Designing a minibinder for a cupin surface

How can a small helical protein hold on to a surface that mixes acidic side chains, glycine-containing loops and scattered hydrophobic groups? Carboxylates and exposed backbone are well served by water, so a binder must compensate for any water it displaces. The target here is a cupin type-2 domain-containing protein, and the binder has 68 residues. All structures and outcomes described are inferred by computation rather than observed in experiments.

Target sequence: MTKQFFKKEELPITTFEWGDVVNRLEPKTSGCETFVVMDVTLDPGGMHNFHKHVDQDEIIIVLKGKVEQWVDKNKQILNAGDSAFVPKNTVHASFNIFDEPATLQVVLAPAKGETGYELVDVAEEEPWKSIR

Starting binder: GIEISPEDLREIERYFALMAKSGSASDERLERVIRRYQEFKNPEEAQAFLRRLMENAEFAARLRRRRQ

Each step mutates the working design, the best binder so far, and is compared with it. Mutations always refer to the binder.

1. What does Y15R do in helix 1? The variant ranks worse. The binder's Tyr15 rests against the target's Pro44 and hydrogen-bonds to its backbone, whereas arginine finds no lasting partner. An aromatic ring probably suits proline better than a flexible, charged chain does.

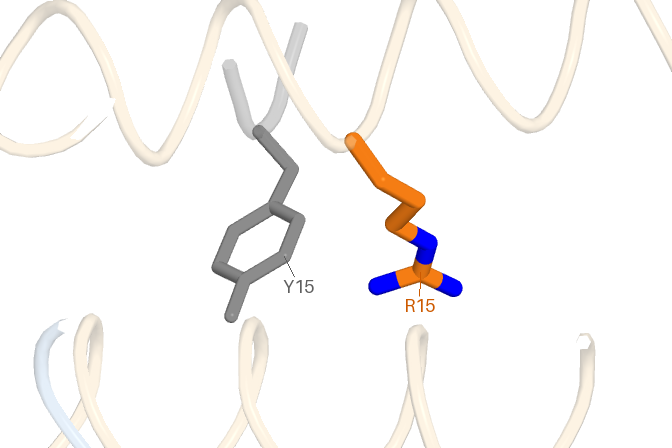
Y15R, with the old binder laid onto the new pose, shows the old side chain in gray and the new in orange; target residues, blue in close-ups, are too distant to appear. Throughout, dashed lines are the polar contacts of just the one model drawn; the discussion ignores those that don't recur across predictions.

2. How does the loop mutation S24L fare? Predicted binding is unchanged. Serine has no steady contact, while leucine reaches the target's Pro44 and Pro101. The binder shifts, however, and its Tyr15 and Met19 give up interactions with that same Pro44, which may cancel the gain.

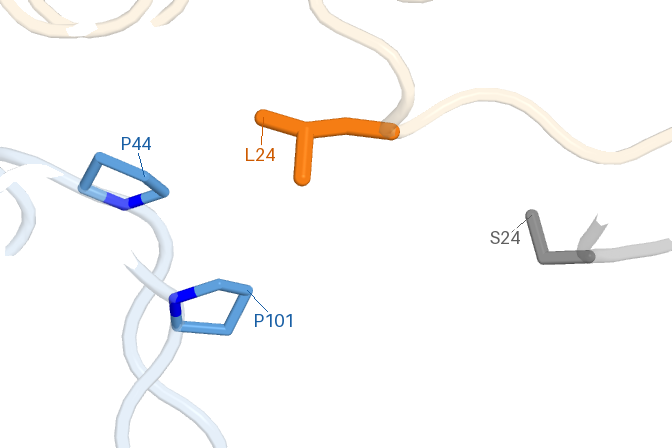
S24L beside target Pro44 and Pro101, with the old binder laid onto the new pose.

3. What follows from R29H+R32M+R36L+F49Y, in helices 2 and 3? Predicted binding is greatly reduced, and no reliable complex emerges. The binder's Arg29 and Arg32 normally form salt bridges with the target's Asp20. Removing their charges is a plausible cause, though the mutations are not separated here.

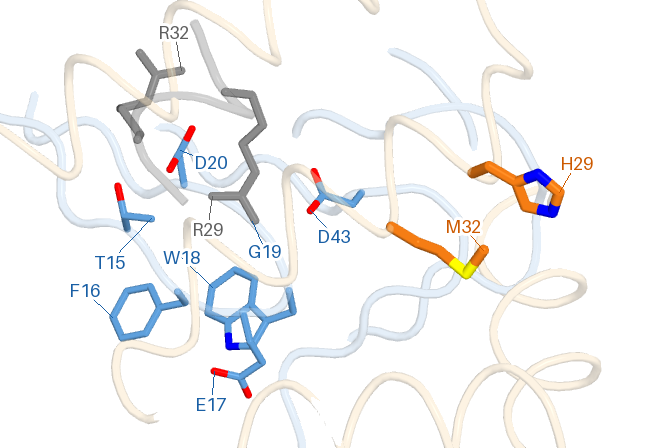
R29H+R32M laid onto the earlier pose, near target Thr15, Asp20 and Asp43.

4. Does S22L+R52K+L53A+N56T, mostly in helix 3, change the ranking? It stays about level. Lysine and alanine still touch the target's Glu17, although the salt bridge from binder Arg52 disappears, and threonine still meets the target's Gly45. Binder position 22 remains peripheral. That salt bridge seems dispensable in this setting.

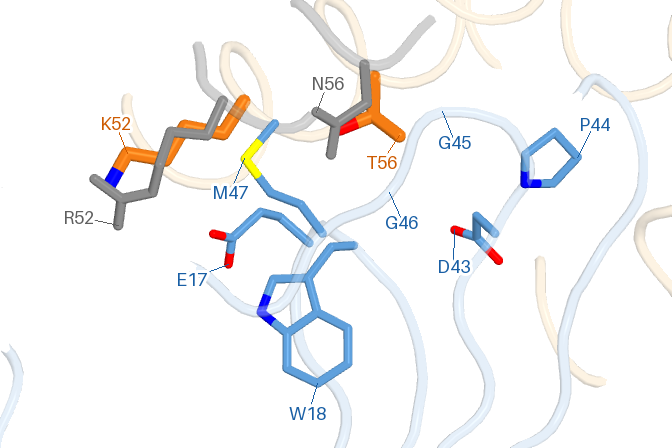
N56T+R52K near target Glu17, Gly45 and Gly46.

5. What about I12L+V33I+N56R+F59R, spread over all three helices? The set is predicted to be harmless, with no gain. The new arginines hydrogen-bond to the target's backbone, Arg56 at Glu17 and Pro44, and Arg59 at Gly45. Arg56 also pairs with the target's Asp43, while binder positions 12 and 33 hardly participate. Contacts lost by the binder's Tyr15 and Met19 may offset these additions.

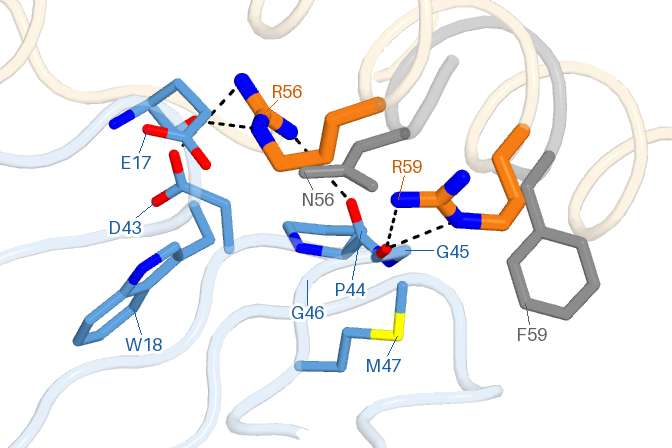
N56R+F59R beside target Glu17, Asp43, Pro44 and Gly45.

6. How does the binder respond to Y15H+R32I+F49N+N56K? It ranks far worse and cannot be placed with confidence. The set replaces side chains that meet the target's Pro44, Asp20, Phe16 and Gly45, respectively. Lost charge pairing and lost aromatic packing could both contribute.

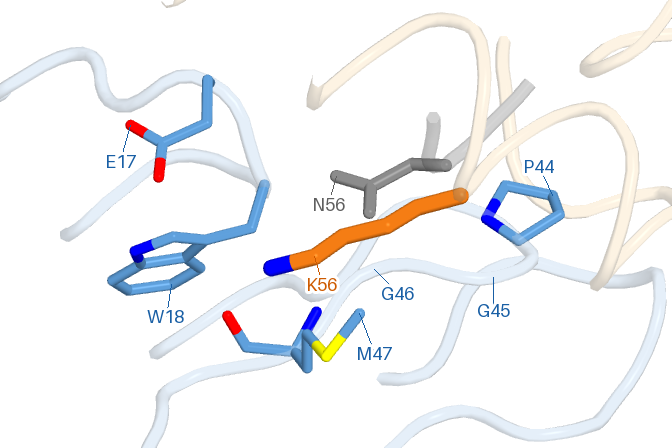
N56K laid onto the earlier pose, near target Glu17, Gly45 and Gly46.

7. What does N56T do alone in helix 3? It leaves predicted binding unchanged. Asparagine lies against the target's Gly45 and Gly46, while threonine touches only Gly45. Another small polar residue apparently serves equally well, and the working design remains the starting sequence.

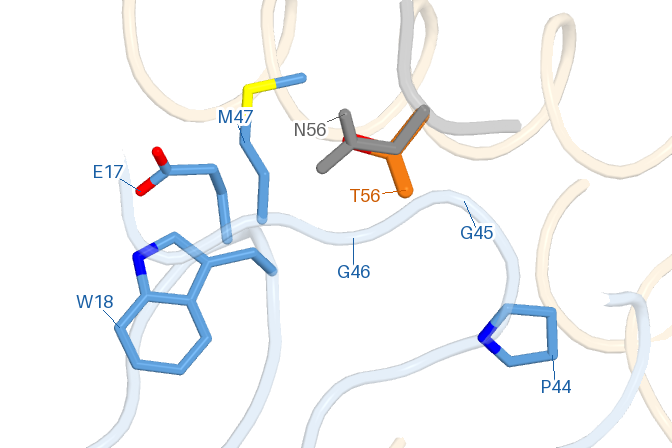
N56T beside target Gly45 and Gly46.

8. What happens with R29F in helix 2? It is predicted to be very harmful. Arginine pairs with the target's Asp20 and Asp43 and hydrogen-bonds to its backbone at Phe16 and Gly19. A phenyl ring can do neither, which probably explains why no dependable pose is found.

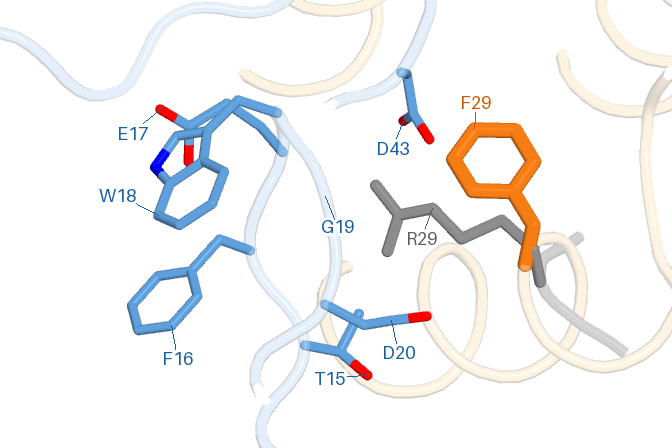
R29F laid onto the earlier pose, near target Gly19, Asp20 and Asp43.

9. Where does the largely aromatic set Y15W+R36M+R52Y+R67W rank? Far worse, with its placement uncertain. The replaced arginines touch the target's Thr15 and form salt bridges with its Glu17 and Asp99, while Trp15 adds bulk where the binder meets the target's Pro44. Shedding so much positive charge may be costly against an acidic site.

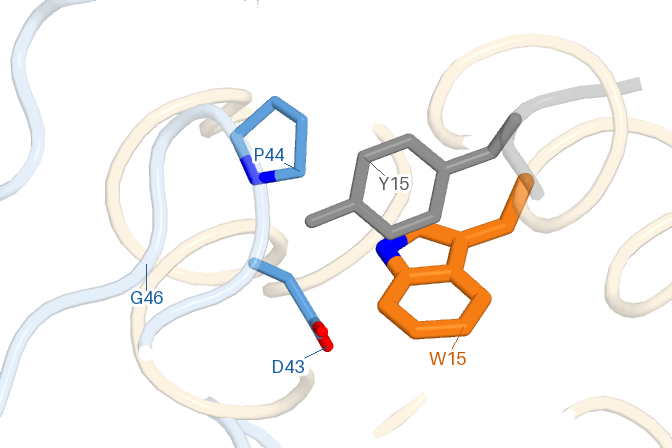
Y15W laid onto the earlier pose, near target Asp43, Pro44 and Gly46.

10. What is the effect of S22Q+R29I+R36K+L53V? Predicted binding is sharply reduced, leaving no trustworthy pose. Isoleucine cannot reproduce the salt bridges from binder Arg29 to the target's Asp20 and Asp43. Step 8 makes this the likeliest cause, though the mutations facing the target's Thr15 and Glu17 may add to it.

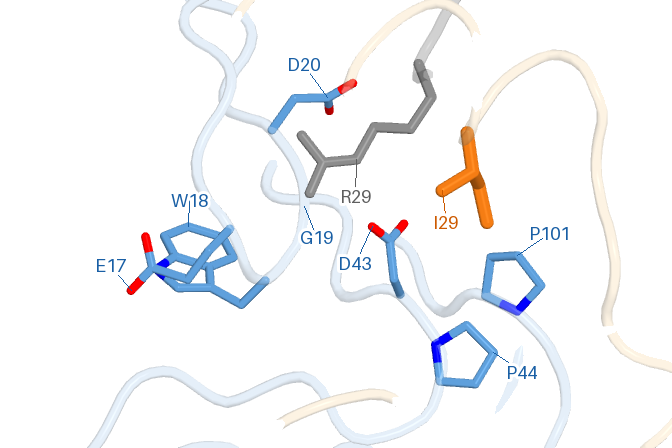
R29I near target Asp20 and Asp43.

11. How does R32Q, in helix 2, compare? It ranks far worse. Glutamine still lies against the target's Ile13, Thr15 and Asp20, but forms no salt bridge with Asp20. Although contacts also shift elsewhere, this suggests that the position needs positive charge as well as packing.

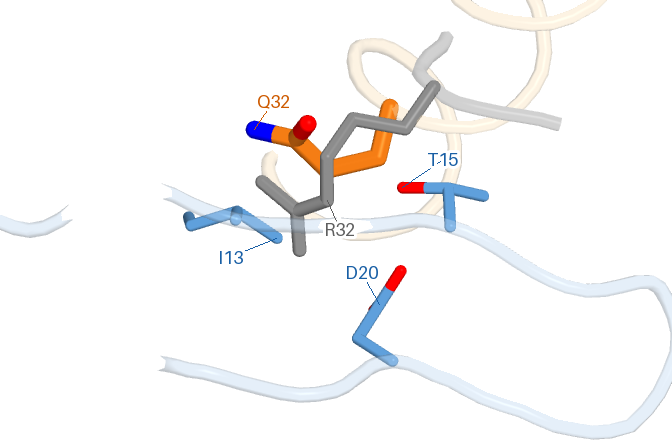
R32Q beside target Ile13, Thr15 and Asp20.

12. What comes of N56F in helix 3? Predicted binding is reduced. The ring keeps asparagine's contacts with the target's Gly45 and Gly46 and adds Glu17 and Trp18. Meanwhile, binder Tyr15 loses its hydrogen bond, and binder Arg32 its packing against the target's Asp20. The ring may be covering polar groups without offering them a partner.

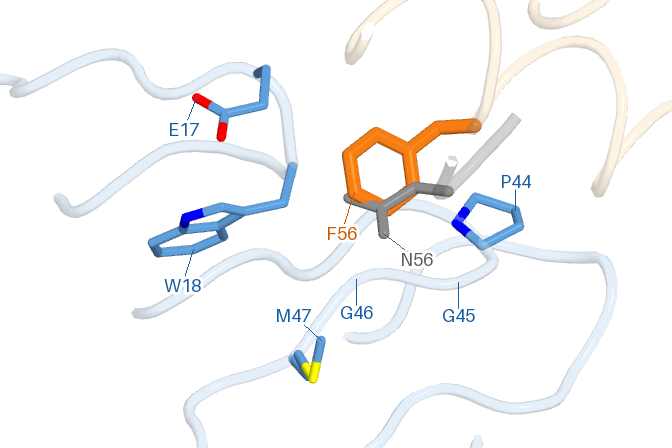
N56F beside target Glu17, Trp18, Gly45 and Gly46.

13. And F49Y+L53F+F59M+R64K, all in helix 3? This set is predicted to be harmful. The new rings keep their predecessors' partners, but methionine does not reach the target's Ile97. Lysine trades arginine's backbone hydrogen bond, packing and salt bridge at the target's Asp99 for a salt bridge with Glu100. Either loss could matter.

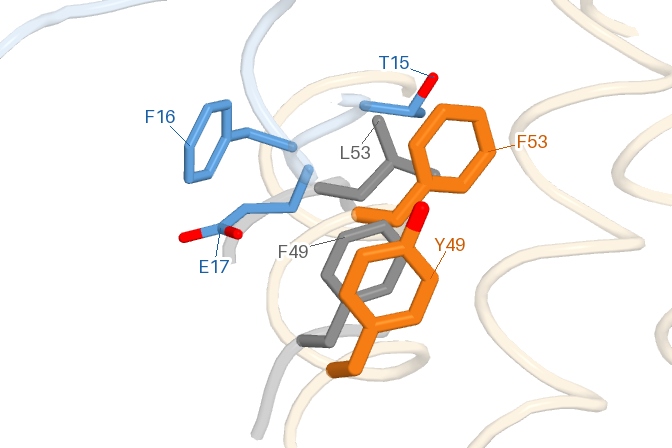
F49Y+L53F near target Thr15, Phe16 and Glu17.

14. What does the charge-preserving R29K do? It ranks worse. Lysine keeps the salt bridges to the target's Asp20 and Asp43 but lacks the backbone hydrogen bonds to Phe16 and Gly19. The penalty is milder than with phenylalanine, suggesting that charge does part of the job and arginine's broad guanidinium group adds to it.

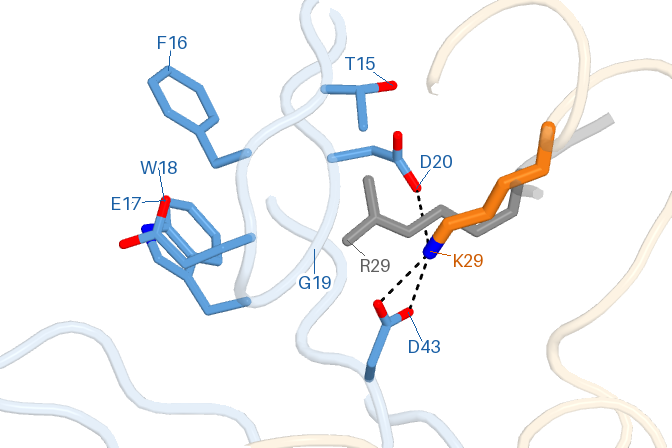
R29K near target Phe16, Gly19, Asp20 and Asp43.

15. How does F16V+A60K+L63T+R64F turn out? Predicted binding is much reduced, and the pose is unresolved. The binder's Phe16 is marginal, but its Ala60, Leu63 and Arg64 in helix 3 meet the target's Pro44, Phe98 and Asp99, respectively. Crowding, poorer hydrophobic packing and a missing salt bridge are all possible causes.

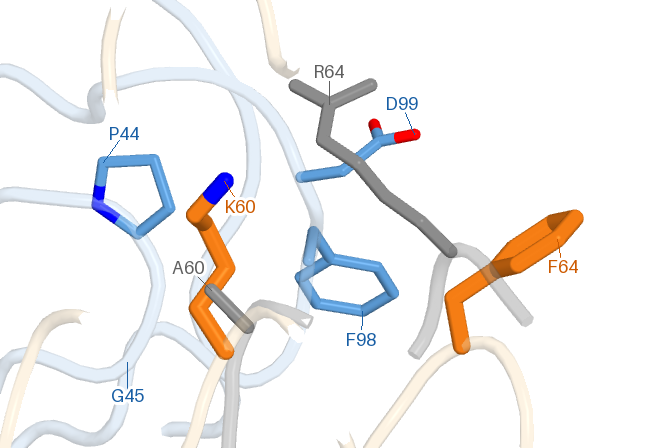
R64F+A60K near target Pro44, Phe98 and Asp99.

16. Does F59I in helix 3 make a difference? The ranking is about the same. Phenylalanine rests on the target's Gly45 and Ile97, whereas isoleucine only grazes Gly45. Other contacts rearrange, and the ring itself seems to contribute little that cannot be replaced.

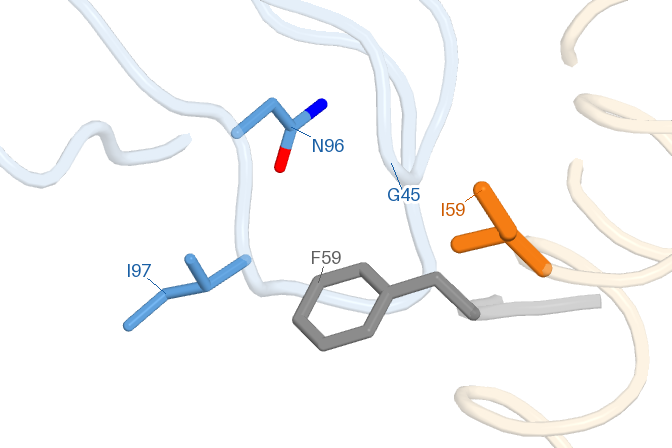
F59I near target Gly45, Asn96 and Ile97.

17. What about F59R at the same position? Predicted binding is improved, and this becomes the working design. Arginine leaves the target's Ile97, lies against Gly45 and Met47, and hydrogen-bonds to the Gly45 backbone. Binder Asn56 also gains a bond to the target's Glu17 backbone. Glycine leaves its carbonyl accessible, which probably favors a long donor. The accompanying mutations in step 5 may have masked this benefit.

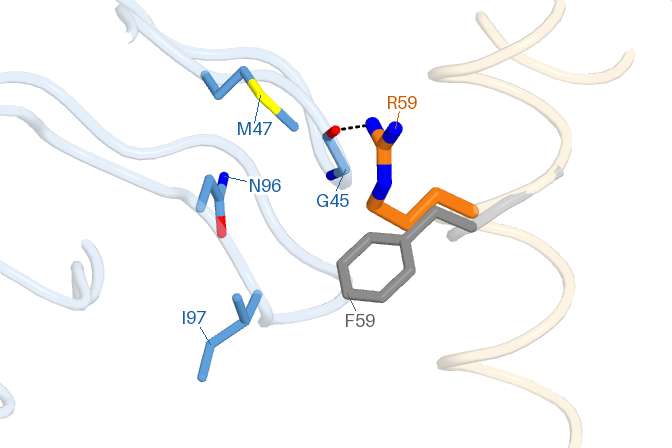
F59R beside target Gly45, Met47 and Ile97.

18. What results from S22L+S24L+N56T+A60G? The set is predicted to be helpful and is carried forward. Leu24 in the binder's loop settles against the target's Asp43, Pro44 and Pro101, where serine only skims Pro101. Binder Thr56 keeps the bond to the target's Glu17 backbone, while binder Leu22 and Gly60 make little or no contact. As in step 2, the binder's Tyr15 and Met19 lose interactions. Neither S24L nor N56T helps the starting design alone, so the gain may depend on the combination or on Arg59.

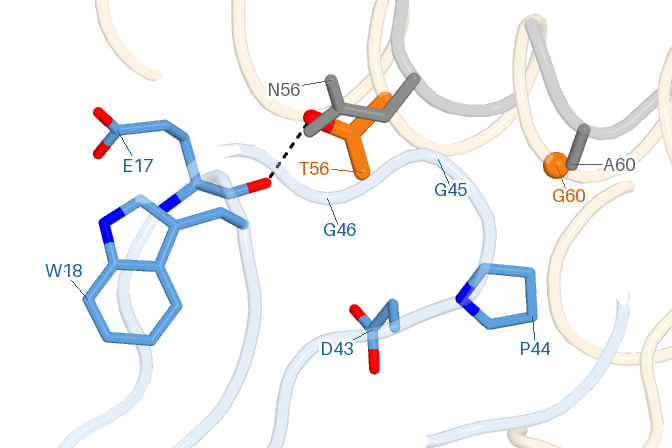
N56T+A60G near target Glu17, Pro44 and Gly45.

19. How does R32S+R52N+L53W+G60H fare? It ranks far worse, with no convincing pose. The arginines that pair with the target's Asp20 and Glu17 are removed, and bulk is added near its Glu17 and Pro44. Given step 11, losing binder Arg32 could be enough to explain this.

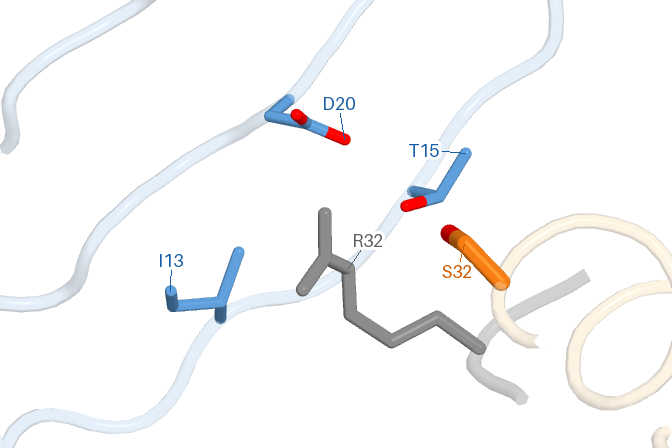
R32S laid onto the earlier pose, near target Ile13, Thr15 and Asp20.

The best design overall comes from step 18. It carries S22L+S24L+N56T+F59R+A60G and ranks far better than the start, with a confidently predicted interface.

Final binder: GIEISPEDLREIERYFALMAKLGLASDERLERVIRRYQEFKNPEEAQAFLRRLMETAERGARLRRRRQ

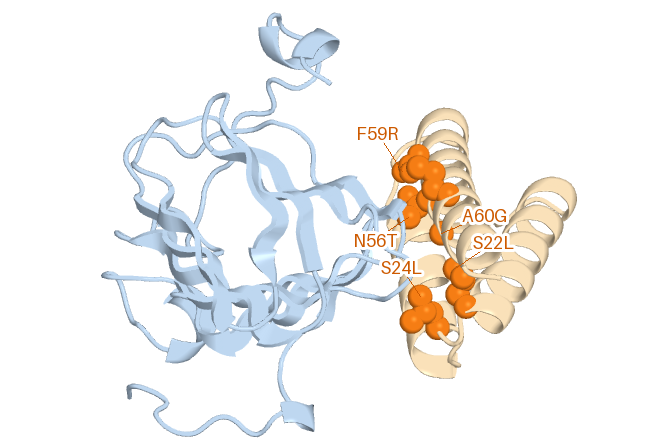
The final complex, with the target in pale blue, the binder in pale orange and side chains that differ from the start as orange spheres.

The predictions favor arginine at binder positions 29 and 32, both paired with the target's Asp20 and the former also with Asp43. They also favor arginine at 59, bonding to the target's Gly45 backbone. Leucine at 24 against the target's prolines, threonine at 56 and glycine at 60 are supported as part of a combination.

In the final model, the binder's Phe49 and Leu63 cover hydrophobic groups at the target's Phe16, Ile97 and Phe98, and binder Arg64 and Arg67 engage the acidic loop at the target's Asp99 and Glu100, though none of these is tested alone. The predictions argue against neutral residues at 29 or 32, lysine at 29, arginine at 15 and phenylalanine at 56. Overall, they favor matched charges and well-placed backbone hydrogen bonds over extra bulk.